Side-chain changes in a minibinder against an Acinetobacter DUF4376 protein

The binder covers a largely helical surface of a DUF4376 domain-containing protein from Acinetobacter, where aromatic and aliphatic side chains lie among polar and charged ones. All structures and changes in binding described here come from prediction, not measurement.

Target sequence: MLIKIEQPPKAEFSQVWCDYKDGVRLLIASSNKPSFNRALELNNMQAEQELQGAKAITDDTAEGSKLAFNRAISHLLLGWTGIDAEPNKPFEYSAKNAEILCTQTQESLEIATFVINKAFELEKDRTTKLAEEVGKSSDSTSNESTE

Starting binder sequence, 94 residues: SEQEKLAREFLKYLLEVLEEADKTGDYGVGTEEDKKLEEEFYEVMRKVRDYLRKNKPLQFLKNAMRLYFASDSENERKLFVKIAIAIIKFILSQ

Modelled complex:
């Protein structure tokens, strides 16, 4: 028996190096990135249960919700340069360290805000360019008929 | 759709309110105006729930606004308002 193994559809997202501040650069994904959207879906489902269920909203619940929100944003941070954990000791990229940057440092609020703003800008640019490519193809099909 | 039209009209209004809060740094924490805005936001989200179920950016906005209204911290309000503004602008550009 010969089988044909088909590749699953690849998720397409754009990514770009952005200048943040103080010589720091961040590699940021567009907001259509699948892991970000899945994290949002899980956060939304949990928020709905907390509002409708028996569980009272407390300081611990509110803090957990903020952490989950910023953790979702960390899925959009794919790399950086110019960040040190200690003097002359680079803070290496990893998914865990991206989460730390978005949640557990004095700069986390500003980094998470910058990341999400750029991610939505990139998504807007991506969808605009896609619409132009589709429109251009449709417009081009009748080139010879006008002459 | 009727729900999409209602959501978009409300988001234009919400954007104006949030941009003013961001500009001034006055988020209205603890005021009756803040409480009324929160109630109106959730009322609109309920009225547009079929559209909300199909629109991922709007679902993200709902979550960001929930955290915004729950926050007593000006620094946290500053984060969530900027996130909310970005999402609203994206939704309205579509």
């Amino acid at each position: 028996m010969l089988i044909k193994i088909e590749q699953p559809p690849k998720a397409e997202f754009s990514q770009v190096w952005c200048d943040y501040k103080d010589g720091v650069r961040l590699l940021i994904a567009s907001s259509n990135k699948p892991s970000f959207n899945r994290a949002l879906e899980l956060n939304n489902m949990q928020a709905e249960q907390e509002l409708q269920g028996a569980k009272a909203i407390t300081d611990d619940t509110a803090e957990g919700s903020k952490l989950a929100f910023n953790r979702a944003i960390s899925h959009l941070l794919l790399g950086w340069t110019g960040i040190d954990a200690e003097p002359n000791k680079p803070f290496e990229y990893s998914a865990k360290n991206a989460e730390i940057l978005c949640t557990q440092t004095q700069e986390s609020l500003e980094i998470a805000t910058f990341v999400i703003n750029k991610a939505f800008e990139l998504e807007k640019d991506r969808t605009t360019k896609l619409a132009e490519e589709v429109g251009k193809s449709s417009d081009s099909t009748s080139n010879e008929s006008t002459e | 759709s009727e729900q999409e039209k209602l959501a978009r009209e409300f988001l234009k209004y919400l954007l104006e309110v949030l941009e003013e809060a961001d500009k001034t740094g006055d988020y209205g924490v603890g005021t009756e105006e803040d409480k009324k805005l929160e109630e109106e936001f959730y009322e609109v989200m309920r009225k547009v729930r079929d559209y909300l179920r199909k629109n991922k950016p709007l679902q993200f906005l709902k979550n960001a606004m929930r955290l915004y209204f729950a926050s007593d911290s000006e620094n946290e309000r500053k984060l969530f308002v900027k996130i909310a503004i970005a999402i609203i602008k994206f939704i309205l550009s579509q």

The starting binder meets the target through its third and fourth helices. Binder F60, L67, F80, I83, I87 and F90 cover a hydrophobic stretch that includes target F36, L40, F69, I116 and F120. Binder K56, K62, R66 and E76 form salt bridges with target E41, E48, E50 and K66, respectively. All changes are in the binder, and each mutant is built on and compared with the parent, the best design up to that point.

The predicted effect of A64K/F90L on binding is a reduction. In the parent, binder A64 rests against target F69, and binder F90 against target F120, E123 and K124. The mutant cannot be placed reliably, so its contacts are unknown. A lysine may be hard to accommodate beside F69, and leucine offers less surface than phenylalanine, but the two effects cannot be separated.

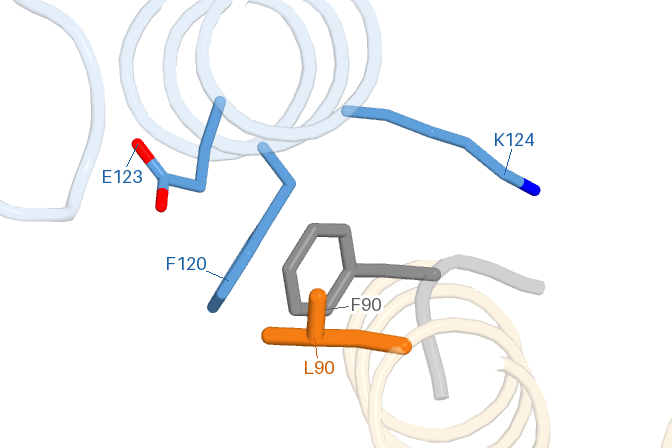
Binder F90L beside target F120, E123 and K124, with the old side chain gray, the new one orange and target residues blue. Here and below, any dashes link polar atoms that lie close in one sampled model; the text counts only contacts that most of the models share.

The I87L/Q94L mutant's predicted hold on the target is looser than the parent's. Binder I87, in the fourth helix, lies against target F120, while the terminal Q94 only grazes target T127. Again no dependable binding pose emerges. Leucine branches differently from isoleucine and may fit the aromatic ring less well, although Q94L could also be responsible.

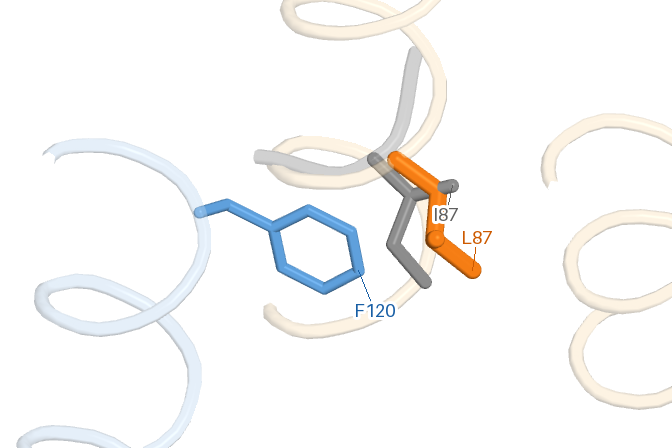
Binder I87L beside target F120.

In models of the complex, K54R/P57H binds far more favorably than the parent. Position 54, in the second helix, makes no lasting contact as either lysine or arginine. P57, near the start of the third helix, also makes none, but the histidine that replaces it reaches target F120. Nearby, binder K56 gains contact with target L40 and a hydrogen bond involving the backbone to target N44, and binder Q59 settles against N44. The new ring contact and the removal of proline's backbone constraint plausibly seat this end of the helix better, though neither change is tested alone. Both are carried forward in the new parent.

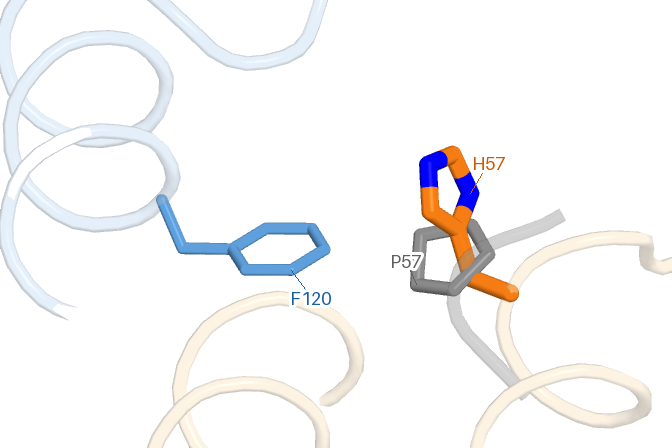
Binder P57H beside target F120.

Carrying F60M/N63M, the modelled complex appears much less stable than the parent's. Binder F60 lies among target F36, L40 and F69, with a backbone hydrogen bond to target N44. M60 keeps F36 and L40 and touches F120, but loses F69 and that bond. Binder N63 hydrogen-bonds to target N43 and contacts target A47 and F69, whereas M63 touches N43 and F69 without bonding. Binder K56 and K82 also lose contacts. Flexible methionines seem to be poor substitutes for a rigid ring and a short amide here.

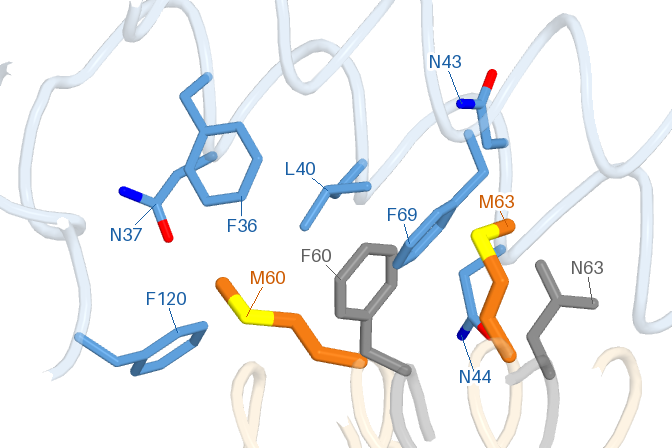
Binder F60M/N63M among target F36, N37, L40, N43, N44, F69 and F120.

The computed effect of D72E/L79I is a large reduction in binding. Loop position 72 stays clear of the target with either acid. In the fourth helix, L79 spans target L109 and T113, while I79 reaches only L109. The hydrogen bonds from binder K56 to target N44 and binder N63 to target N43 also disappear. Isoleucine branches close to the backbone, which may suit this site poorly, but a contribution from D72E is not excluded.

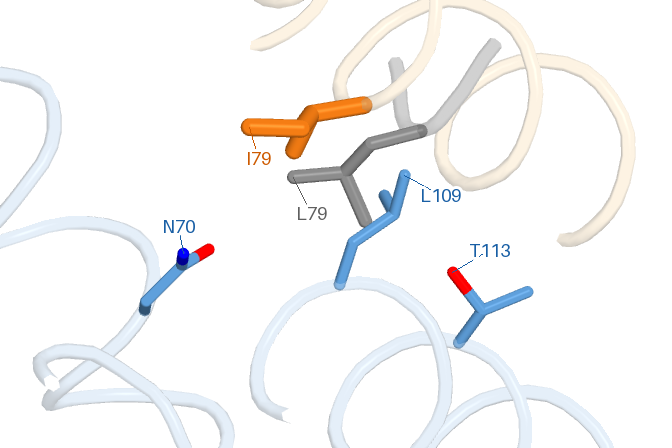
Binder L79I near target N70, L109 and T113.

With R66Y, the predicted hold on the target is looser than the parent's. Binder R66, in the third helix, lies against target L51 and I57 in this parent. Tyrosine keeps no steady contact, and binder K56 loses its bond to target N44. Arginine's long, flexible chain probably reaches a surface that a stiff ring cannot follow.

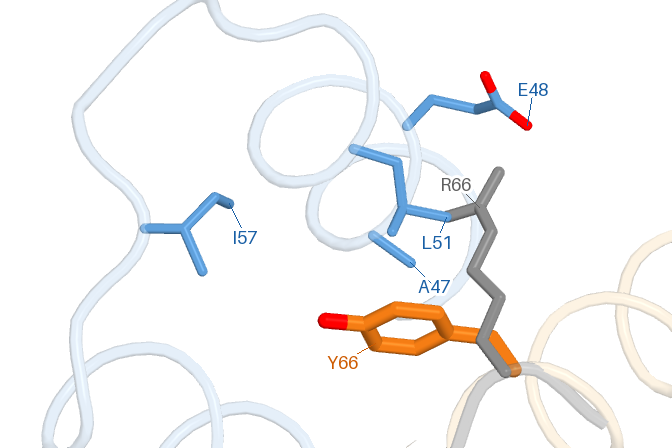
Binder R66Y near target A47, E48, L51 and I57.

F60K/K82E is modelled to bind far less favorably than the parent. It removes the ring that sits among target F36, L40 and F69, and reverses the charge of binder K82, which contacts target T113 and has a backbone hydrogen bond with target N117. The mutant's position on the target is uncertain. Burying a charge among hydrophobic side chains is a likely cost, although K82E may add to it.

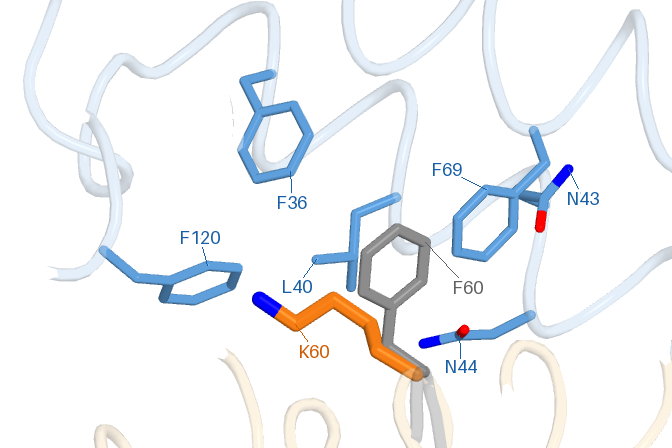
Binder F60K, laid onto the parent's pose, among target F36, L40, N43, N44, F69 and F120.

With N63Q, the predicted complex appears less stable than the parent's. Glutamine keeps the contact with target F69 but loses both target A47 and the hydrogen bond to target N43. A new contact between binder F60 and target F120 does not make up the difference. The amide is retained and only moved one carbon farther out, so length appears to matter. The longer methionine likewise fails to make this bond.

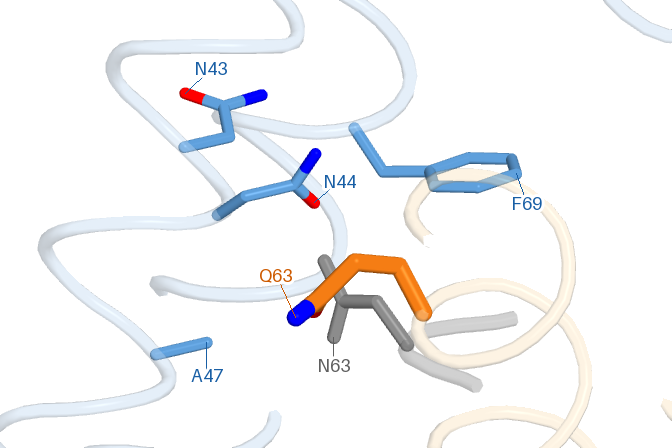
Binder N63Q near target N43, N44, A47 and F69.

For R66Q/F90L, the predicted effect is a large loss of binding. The changes shorten binder R66, which reaches target L51 and I57, and shrink binder F90, which covers target F120, E123 and K124. The models do not settle on a trustworthy arrangement. Both mutants containing F90L behave this way, which suggests a need for the ring, but each has a second change and R66 is already sensitive on its own.

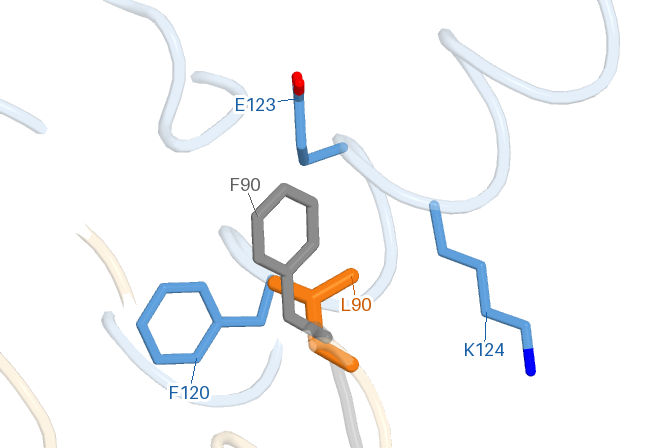
Binder F90L beside target F120, E123 and K124.

The computed hold of Q59V on the target is much looser than the parent's. Binder Q59, in the third helix, both touches and hydrogen-bonds to target N44, and valine preserves only the touch. Binder K56 also loses its contact with target L40, its salt bridge with target E41 and its bond to N44, while binder F60 picks up target I116 and F120. The glutamine amide therefore seems to help position this whole end of the helix.

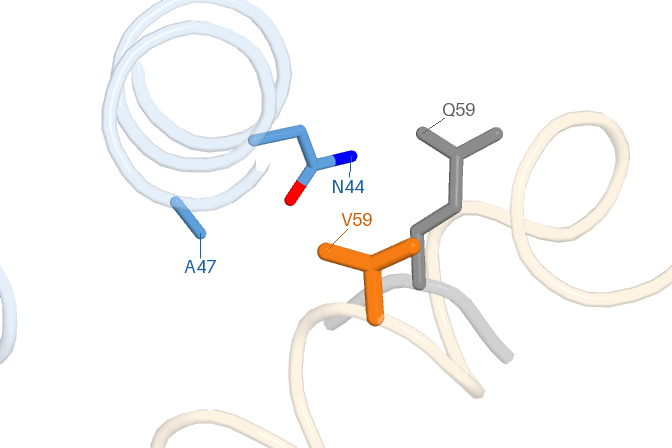
Binder Q59V beside target N44 and A47.

In the models, K62A binds less favorably than the parent. Binder K62, also in the third helix, forms a salt bridge with target E48, whereas alanine merely brushes target L51. Binder R53 takes over the pairing with E48, and binder Y42 and F60 gain target L51 and I116, respectively. However, binder K56 loses target L40 and E41, and binder N63 loses its bond to target N43. The replacement salt bridge apparently comes with a less favorable seating of the helix.

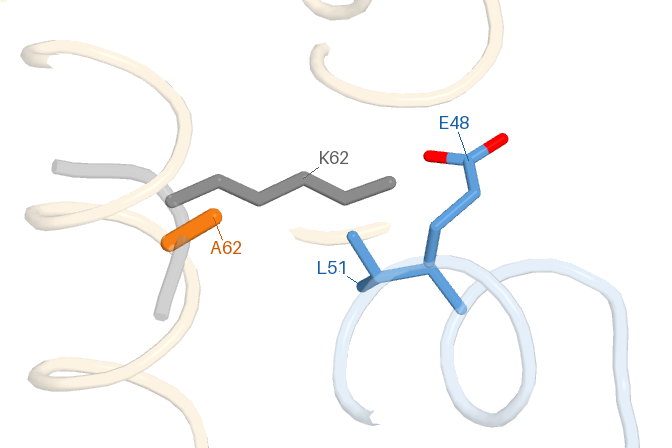
Binder K62A near target E48 and L51.

Carrying A21S/L79E, the modelled complex appears more stable than the parent's. Position 21, in the first helix, stays out of the interface before and after. E79 keeps leucine's contact with target L109, adds target E110, and hydrogen-bonds to target T113, which leucine only touched. Binder E76 and F80 also gain contact with L109. Glutamate can lay its carbon chain against L109 while accepting a bond from the threonine hydroxyl, a plausible source of the gain, although A21S is not tested separately. This mutant becomes the parent.

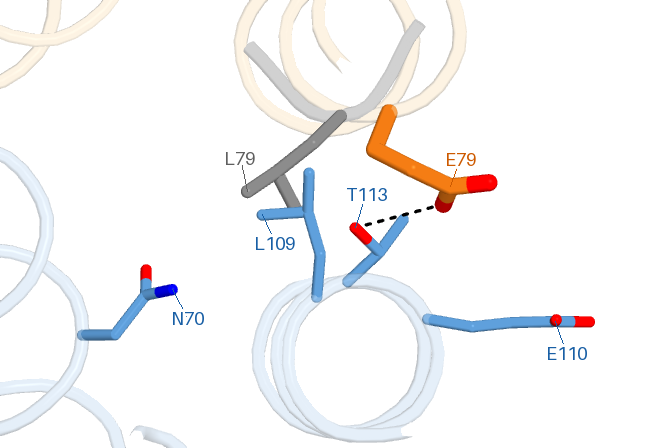
Binder L79E near target N70, L109, E110 and T113.

E79V/Q94L is predicted to reduce binding sharply. V79 retains target L109 but loses E110 and the bond to T113. In this parent, binder Q94 touches and hydrogen-bonds to target T127, and leucine does neither. Binder K56 also loses target E41, and binder F60 loses target F36. Each change removes a polar partner for a target threonine, so either may contribute. Like isoleucine, the beta-branched valine at position 79 does not reach T113.

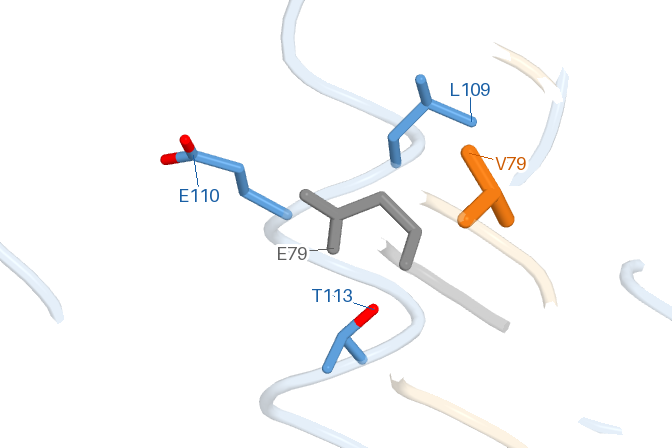
Binder E79V near target L109, E110 and T113.

Against the parent, the predicted hold of H57I/A64Y is looser. At binder position 57, isoleucine only skims target L40 and F120, where histidine sat against F120. Y64 contacts target F69, as alanine did, and adds no partner despite its bulk. Binder L67 and A70 gain target A62 and I57, respectively, but binder K56 loses target L40, and binder F60 loses target F36 and its bond to N44. The third helix may shift because of the lost ring, the larger residue at 64, or both.

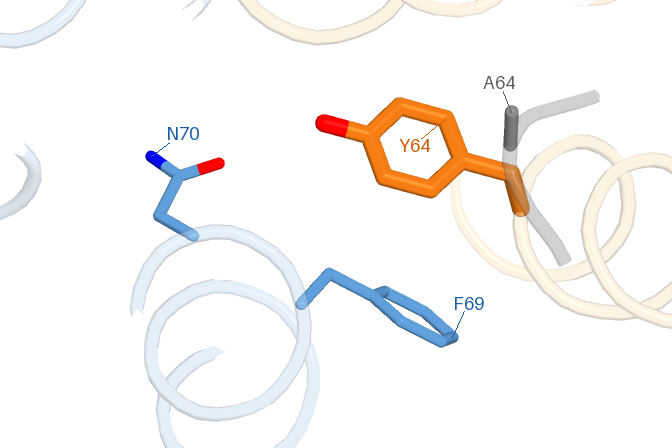
Binder A64Y beside target F69 and N70.

In models of the complex, Q59E/F60W binds far less favorably than the parent. E59 gives up the hydrogen bond to target N44 and puts a negative charge near target E48. W60 keeps target F36 and L40 and adds N37 and F120, but loses F69 and the backbone bond to N44. Binder K56 separates from target L40 and E41. Charge repulsion and an oversized ring are both plausible causes.

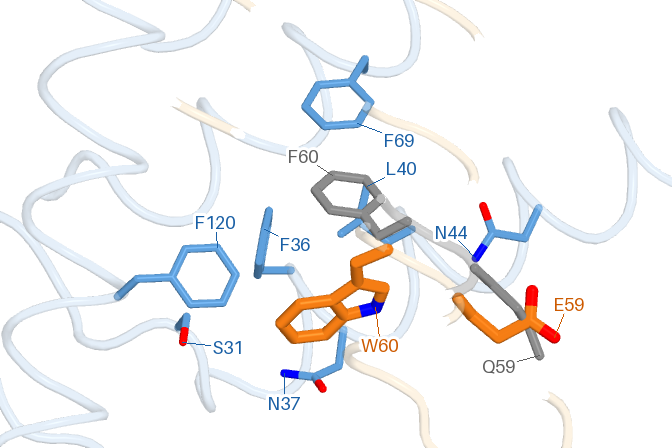
Binder Q59E/F60W among target S31, F36, N37, L40, N44, F69 and F120.

With R46E, the computed complex appears more stable than the parent's. Binder position 46, in the second helix, makes no persistent contact as arginine or glutamate, so the contacts do not explain the gain. An effect on the binder's own fold or charge is possible. The change is kept.

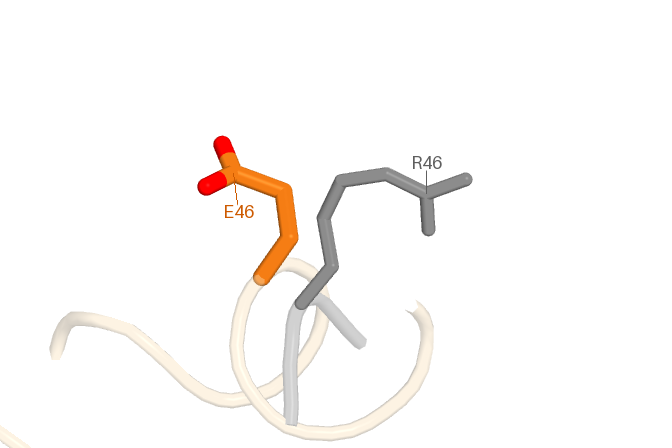
Binder R46E, with no target residue close enough to be drawn.

The best design overall carries A21S/R46E/K54R/P57H/L79E. It is predicted to bind far more favorably than the starting binder, and its interface is modelled with confidence.

Final binder sequence: SEQEKLAREFLKYLLEVLEESDKTGDYGVGTEEDKKLEEEFYEVMEKVRDYLRRNKHLQFLKNAMRLYFASDSENERKEFVKIAIAIIKFILSQ

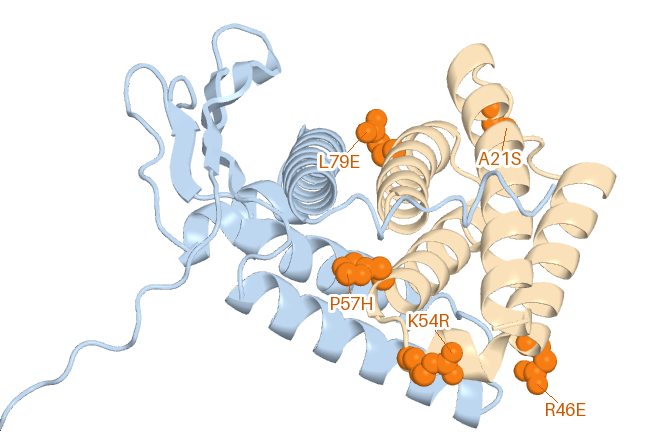
The final complex, with the target pale blue, the binder pale orange and side chains that differ from the start as orange spheres.

The predictions favor a hydrophobic center bordered by polar side chains of well-matched length. Binder F60 covers target F36, L40, F69 and I116, with binder A64, L67, F80 and I83 also around F69. Binder H57, I87 and F90 gather around target F120. Phenylalanine is preferred at 60 and 90, histidine at 57, alanine at 64 and isoleucine at 87, although all these preferences rest on paired changes.

At the border, single changes support glutamine at 59 for target N44, asparagine at 63 for target N43, and arginine at 66, which in the final model touches target I57 and pairs with target E50. Lysine at 62 is also favored over alanine, though its salt bridge with target E48 is absent from the final model. Binder K56 pairs with target E41, and many of the less favorable mutants disturb its contacts. Binder E79 and Q94 supply hydrogen bonds to target T113 and T127, with E79 tolerated despite the nearby negative charge of target E110.

The predictions argue against placing charge in the hydrophobic center, resizing its phenylalanines, introducing an acid near target E48, using beta-branched residues at 79, and replacing the hydrogen-bonding amides with nonpolar side chains.